Substitutions in a nanobody directed at a SnoaL-like polyketide cyclase

The target is a SnoaL-like polyketide cyclase from Actinomycetes.

Target sequence: MTLVVDPETFSREWFAAWNAHDIEAVLAADALTRNPDLRFEPVGTYVGARALVLNYRNHKGGLVNEVLIFDGDHIVEGHGTYL

Starting nanobody (VHH), numbered sequentially along the chain: QLQLQESGPGLVKPSETLSLTCTVSGGSVSEAGALWGWIRQPPGKGLEWIGHIENGETPKYNPSLENRVTISVDTSKNQFSLKLSSVTAADTAVYYCARLAQLSAGYLWLGLRGQGTLVTVSS

In silico complex, binder last:
Amino acid sequence: MTLVVDPETFSREWFAAWNAHDIEAVLAADALTRNPDLRFEPVGTYVGARALVLNYRNHKGGLVNEVLIFDGDHIVEGHGTYL
Amino acid sequence: QLQLQESGPGLVKPSETLSLTCTVSGGSVSEAGALWGWIRQPPGKGLEWIGHIENGETPKYNPSLENRVTISVDTSKNQFSLKLSSVTAADTAVYYCARLAQLSAGYLWLGLRGQGTLVTVSS
């Protein structure tokens, strides 16, 4: 495993920050203001060689896989998939 | 490991053009899917997205700045750059180059930034 982050800790903190509407991303603050009901319910965390897949249910009931690609402890690319 | 380093003048006169360069190491500026961005933080304020570019694609800019901003890629030097024209004191900030990640629903995540460079606009 080449990930330097602990998958369980990363997932818990990532969802906690999003669900508190307290996440420091360039456009996240404006998006959270425009989506005050935004809530993500975690379903599963899956580990790849340099990736995490965060499976969650969004506030509209949709299932999402957020594929996060890492370089060290930094996310460098993302891909969202929907069911 | 991917690293980003800003360079450029720290002092710019009003009405002139702020020009910064970011040198990419441990990766290629021409990587498909890679978003290379500029952000800034004015004193006592939060981060402001300036814009970003994927090599070979049309850049995207913050609408509040778009008439004054040019972001470009130089693949031969593995660099990308920012030009911000007609600066005023309101453009004084710490400027960061960044690797951004686009998440689901179009959110932009700040994945990696350089150490930052203070640019002061002053006579």
């Amino acid at each position: 495993m080449t990930l330097v982050v602990d998958p369980e800790t990363f997932s818990r903190e990532w969802f906690a920050a999003w669900n508190a509407h307290d996440i420091e991303a360039v456009l996240a603050a404006d998006a959270l203001t425009r989506n005050p009901d935004l809530r993500f319910e975690p379903v599963g965390t899956y580990v790849g060689a340099r990736a995490l897949v965060l499976n969650y249910r969004n506030h509209k009931g949709g299932l999402v896989n957020e594929v996060l690609i890492f370089d060290g402890d930094h996310i460098v690319e993302g891909h969202g998939t929907y069911l | 490991q991917l690293q980003l380093q800003e360079s450029g003048p720290g002092l710019v006169k009003p009405s002139e053009t702020l020009s910064l360069t970011c040198t990419v190491s441990g990766g290629s500026v021409s990587e498909a899917g890679a978003l290379w961005g500029w952000i800034r933080q004015p004193p006592g304020k939060g981060l402001e997205w300036i814009g970003h570019i994927e090599n070979g694609e049309t850049p995207k800019y913050n609408p509040s700045l778009e008439n004054r901003v040019t972001i470009s890629v130089d693949t031969s030097k593995n660099q990308f750059s920012l030009k911000l024209s007609s600066v005023t004191a309101a453009d004084t900030a710490v400027y960061y180059c960044a690797r951004l990640a686009q998440l689901s629903a179009g959110y932009l995540w700040l994945g990696l930034r350089g150490q930052g460079t203070l640019v002061t606009v002053s006579s």

All structures are computed rather than measured, as is each verdict on whether a substitution strengthens, weakens or maintains binding.

1. The CDR3 substitution L112V ranks far lower than the starting design, which remains the incumbent. Leu112 rests against the target's His74, whereas the mutant cannot be placed reliably on the target. Valine is shorter and branches nearer the backbone, but this contact alone does not explain so large a drop.

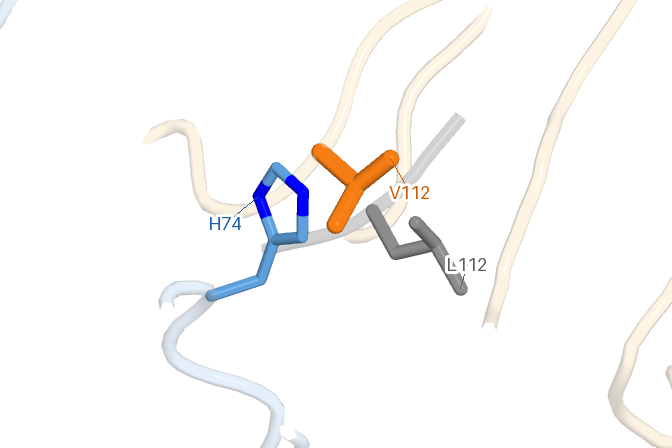
L112V beside target His74, with the old side chain in gray, the new one in orange and the target in blue. Only one of the repeated predictions is pictured each time, with dashes for its possible hydrogen bonds; the text goes by what most predictions agree on, which may be fewer bonds.

2. With A101R, also in CDR3, predicted affinity falls sharply. Ala101 lies against the target's Glu77, and although arginine could in principle pair with that acid, no dependable complex emerges. The position probably lacks room for a long side chain.

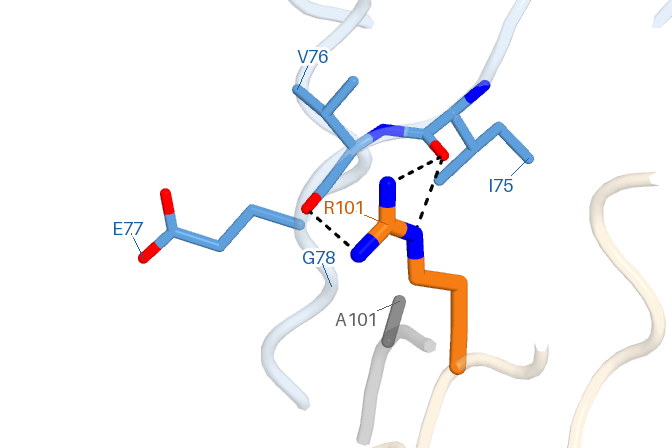
A101R with target Ile75, Val76, Glu77 and Gly78.

3. Combining S104D and Y107H in CDR3 is predicted to be very harmful. In the incumbent, Ser104 hydrogen-bonds to the target's Tyr56 and Glu66, while Tyr107 sits against target Trp18, Ala31 and Leu38. The mutant has no convincing binding mode, and either the added charge or the smaller, more polar ring could be responsible.

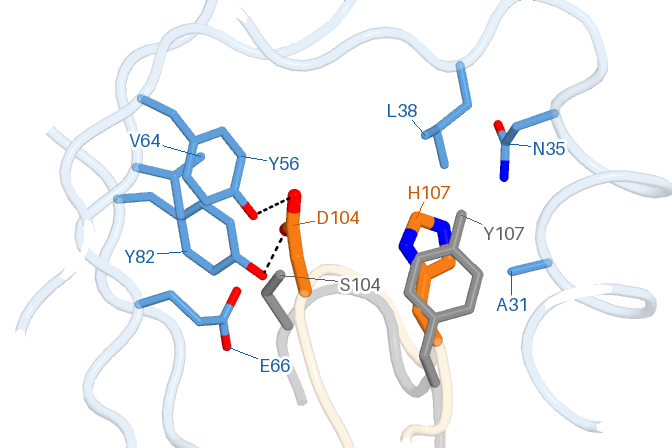
S104D and Y107H among target Ala31, Asn35, Leu38, Tyr56, Glu66 and Tyr82.

4. On its own, S104D ranks far lower and leaves the binder's placement uncertain, so it is sufficient for a loss like the preceding one. Aspartate would put a carboxylate where the serine hydroxyl bonds to target Glu66, making charge repulsion a likely cause.

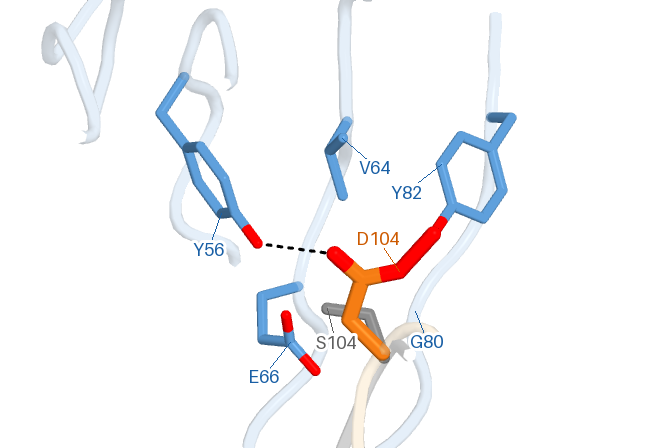
S104D with target Tyr56, Val64, Glu66, Gly80 and Tyr82.

5. G33Y, in CDR1, is predicted to be helpful, and this mutant becomes the incumbent. Gly33 has no persistent contact with the target, whereas the tyrosine reaches its Glu77 and His79. The gain plausibly comes from covering surface that glycine leaves unused.

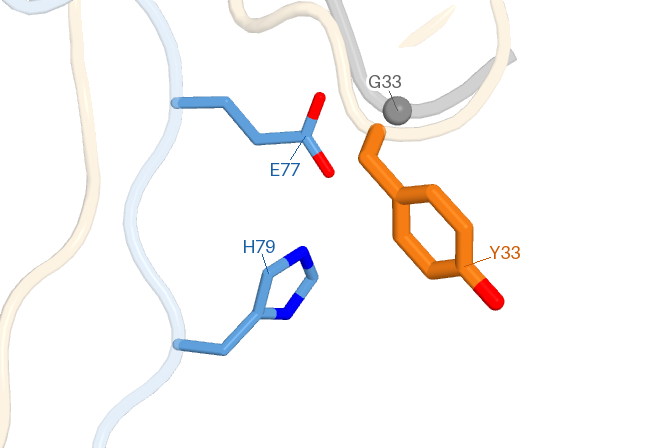
G33Y beside target Glu77 and His79.

6. When S104V and A105G are made together in CDR3, predicted affinity rises, and both are carried forward. Val104 gives up serine's side-chain hydrogen bonds but keeps the backbone bond to target Glu66, and it nestles among target Val64, Glu66, Gly80 and Tyr82. Gly105 only grazes Tyr82, to which Ala105 makes a backbone hydrogen bond. Better nonpolar packing may outweigh the lost bonds, although this mutant cannot separate the two substitutions.

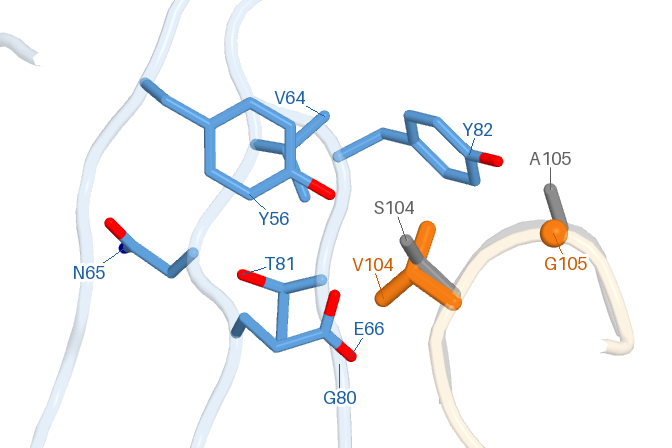
S104V and A105G with target Tyr56, Val64, Glu66, Gly80 and Tyr82.

7. The CDR3 pair Y107L and L110T ranks lower than the incumbent. Tyr107 contacts target Trp18, Val26, Ala31, Leu32 and Leu38 and hydrogen-bonds to Asn35; leucine loses that bond and meets Trp18, Leu27 and Ala28. Leu110 pairs its backbone with target Ala25 and touches Leu27, whereas threonine merely brushes Val26. The binder's Ile39, Leu100 and Leu108 also lose interactions with Leu27. Gains elsewhere, including a salt bridge from binder Arg99 to target Glu77, apparently fail to compensate.

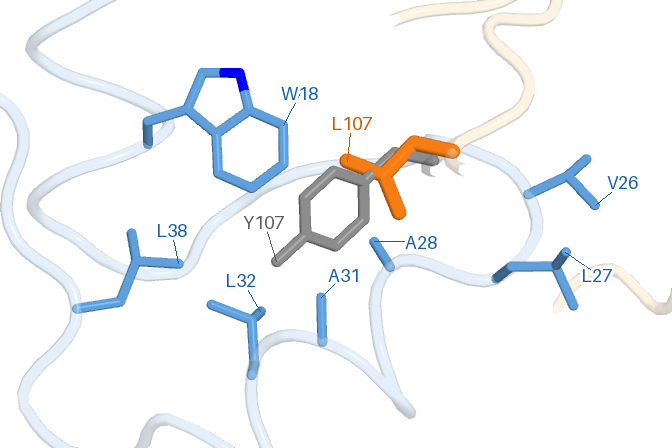
Y107L among target Trp18, Val26, Leu27, Ala28, Ala31, Leu32 and Leu38.

8. V104D makes predicted affinity fall steeply. Valine's fit against target Val64, Glu66, Gly80 and Tyr82 gives way to an unreliable model of the complex. Aspartate has now fared badly in place of both serine and valine, which supports the inference that negative charge is unwelcome beside Glu66.

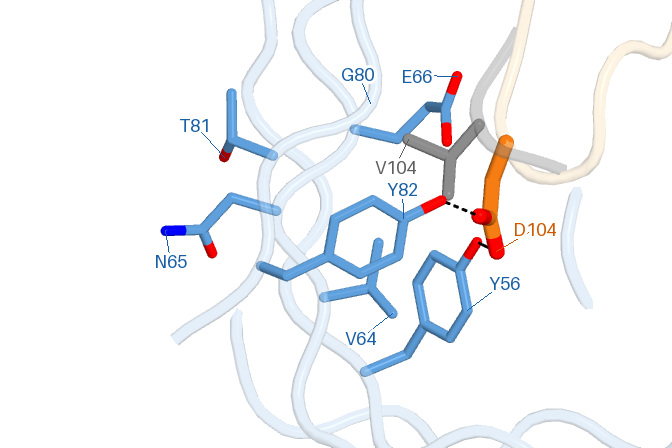
V104D with target Tyr56, Val64, Glu66, Gly80 and Tyr82.

9. In CDR1, Y33R is predicted to be harmless but no improvement, so the incumbent keeps tyrosine. Arginine retains the contact with target His79 but not that with Glu77, despite their opposite charges. Binder Trp49 and Tyr107 also lose touch with target Leu27 and Leu38, respectively, at no evident cost. Reaching His79 may be what matters at this position.

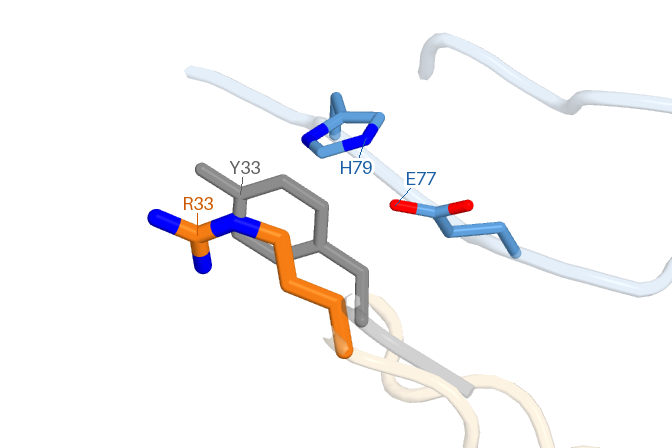
Y33R beside target Glu77 and His79.

10. The CDR3 mutant L103N ranks far lower. Leu103 leans on target Glu66, and with asparagine no credible bound arrangement is found. Since the two side chains are of broadly similar size, the result suggests a need for nonpolar character at this site, which lies near target Trp14, Trp18 and Leu68.

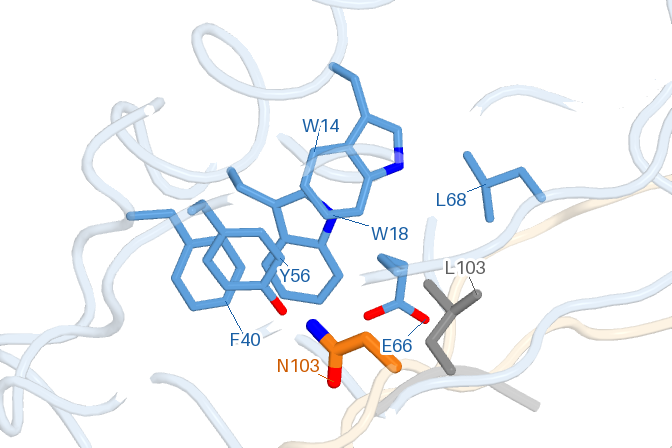
L103N among target Trp14, Trp18, Phe40, Tyr56, Glu66 and Leu68.

11. With E31S in CDR1, predicted affinity rises, giving a new incumbent. Glu31 holds a negative charge close to the target's Glu77, while Ser31 makes no lasting target contact. Elsewhere, binder Arg99 gains a salt bridge to Glu77 and Val104 reaches target Thr81. The benefit probably comes from removing repulsion, which may leave Glu77 freer to pair with arginine.

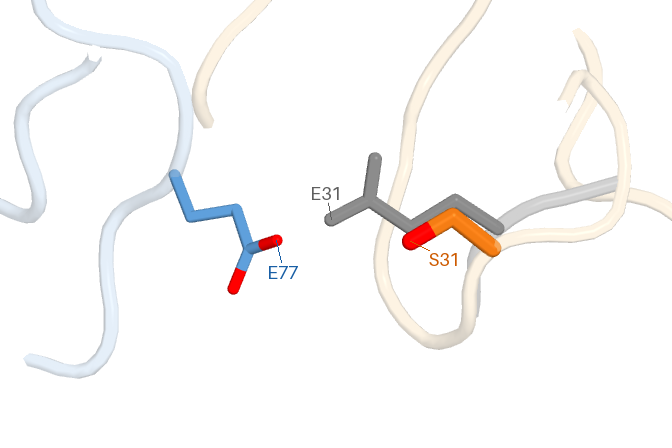
E31S near target Glu77.

12. Together, V104S and L112V are predicted to be harmful. Serine recovers its hydrogen bonds to target Tyr56 and Glu66, and binder Gly105 gains a backbone bond to target Tyr82. However, valine's packing against target Val64, Gly80 and Thr81 disappears, as does the binder's Arg99 salt bridge. Val112 still meets target His74, so the contacts point toward position 104 without proving it responsible.

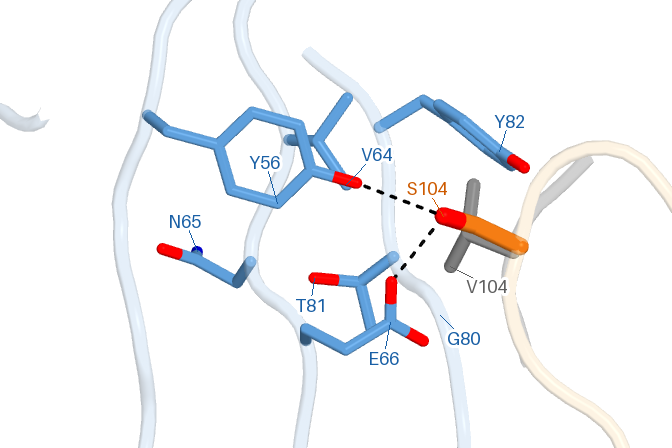
V104S with target Tyr56, Val64, Glu66, Gly80, Thr81 and Tyr82.

13. L103Y brings a large fall in predicted affinity. The incumbent's Leu103 fits against target Trp18 and Glu66, but the tyrosine mutant has no well-defined position on the target. Tyrosine may be too bulky or its hydroxyl too polar; taken with the asparagine result, this suggests a nonpolar site of limited size.

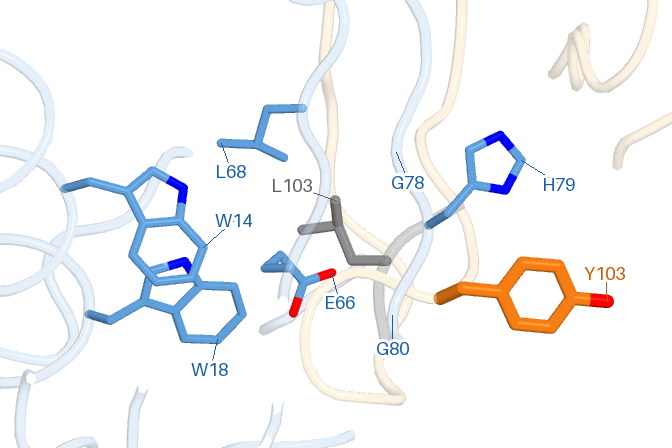
L103Y among target Trp14, Trp18, Glu66, Leu68 and Gly78 to Gly80.

14. Made alone on the present incumbent, L112V ranks about level and is not adopted. Leucine and valine both contact target His74. This implicates V104S in the decline of mutant 12. It also contrasts with the severe loss in mutant 1, perhaps because the substitutions adopted since then let the interface tolerate a shorter side chain here.

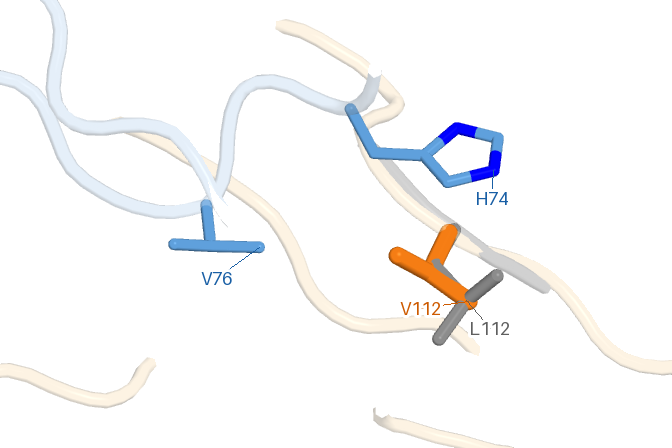
L112V beside target His74 and Val76.

15. Pairing L108S with L112V in CDR3 is predicted to be severely harmful. Leu108 meets target Leu27 through both packing and a hydrogen bond between backbones, and Leu112 touches target His74; the mutant yields no trustworthy complex. Because L112V alone is tolerated in this background, the loss of the nonpolar Leu108 side chain is the likelier cause, though the substitutions may compound each other.

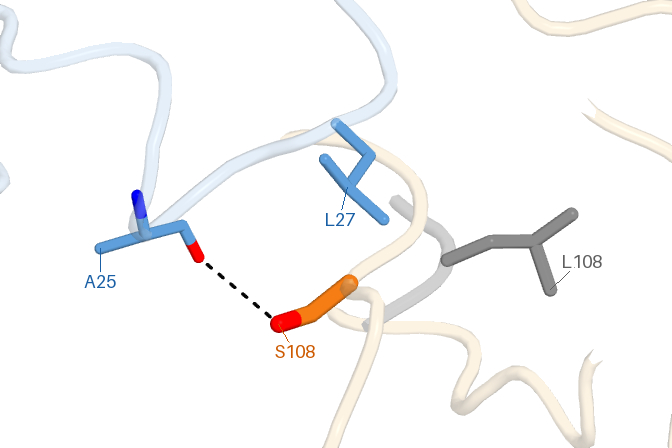
L108S beside target Ala25 and Leu27.

16. G111Y, in CDR3, ranks far lower than the incumbent. Gly111 hydrogen-bonds through its backbone to target His74, and the mutant's bound geometry is unresolved. A large ring may obstruct that close approach, or the loop may need a conformation that favors glycine.

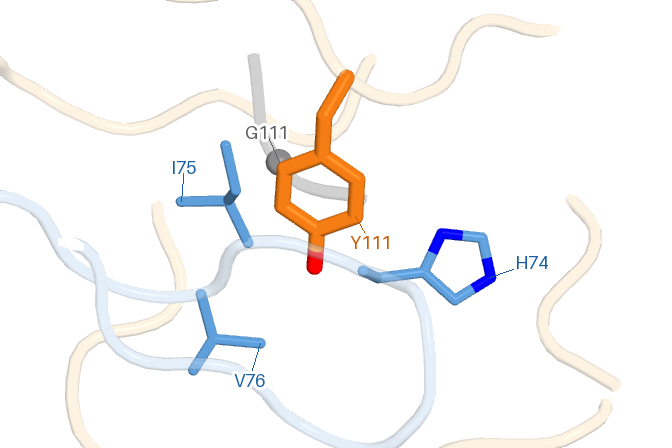
G111Y with target His74, Ile75 and Val76.

17. With Y107T, predicted affinity falls. Tyrosine spans target Trp18, Val26, Ala31 and Leu38 and hydrogen-bonds to Asn35, whereas threonine reaches only Val26. Binder Leu103 also loses contact with target Trp18, and Val104 with target Thr81. A short hydroxyl-bearing side chain seems unable to replace the reach and surface of the aromatic ring.

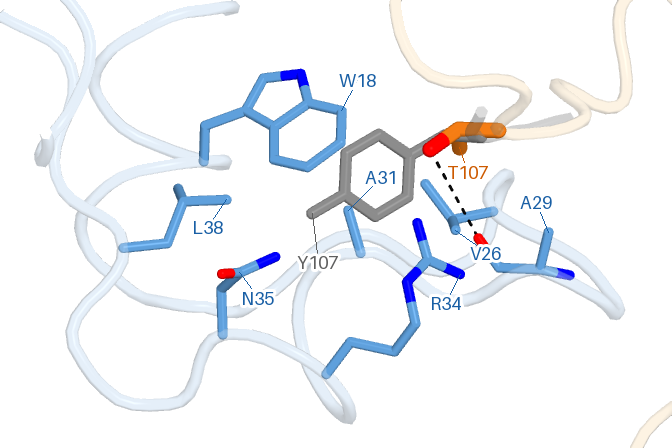
Y107T among target Trp18, Val26, Ala31, Asn35 and Leu38.

The best design overall is mutant 11, which carries E31S, G33Y, S104V and A105G. It ranks far higher than the starting design, and its interface is predicted with confidence.

Final sequence: QLQLQESGPGLVKPSETLSLTCTVSGGSVSSAYALWGWIRQPPGKGLEWIGHIENGETPKYNPSLENRVTISVDTSKNQFSLKLSSVTAADTAVYYCARLAQLVGGYLWLGLRGQGTLVTVSS

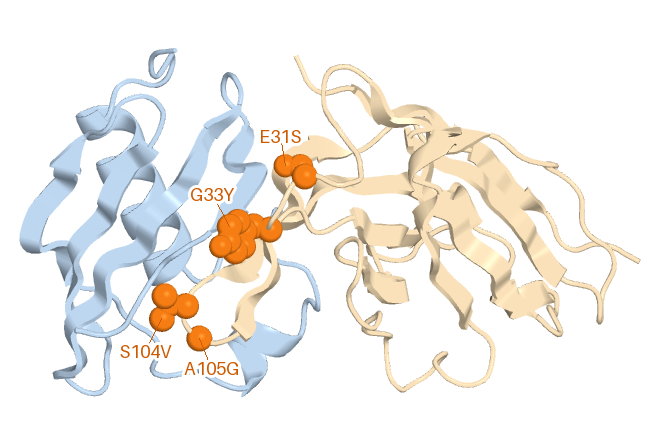
The whole final complex, with the target in pale blue, the binder in pale orange and the side chains that differ from the start as orange spheres.

The predictions favor an interface carried mainly by CDR3. They prefer a medium-sized nonpolar leucine at binder position 103, against target Trp18 and Glu66, and a compact valine at 104, between target Val64 and Tyr82. At 107 they prefer tyrosine, which covers a hydrophobic patch while bonding to target Asn35. The binder's Leu108 and Leu110 combine nonpolar packing with backbone pairing at target Leu27 and Ala25. Beside target His74, glycine suits position 111, and leucine is the safer choice at 112, where tolerance of valine depends on the background. Binder Trp109, against target Trp14, Ile23 and Ile75, and Arg99, paired with target Glu77, are prominent in the model but untested by substitution.

In CDR1, the predictions favor an uncharged residue such as serine at 31 and a side chain at 33 long enough to reach target His79, whether tyrosine or arginine. They argue against acidic residues near target Glu66 or Glu77, against added bulk at binder positions 101, 103 and 111, and against small polar replacements for the binder's Leu103, Tyr107 and probably Leu108.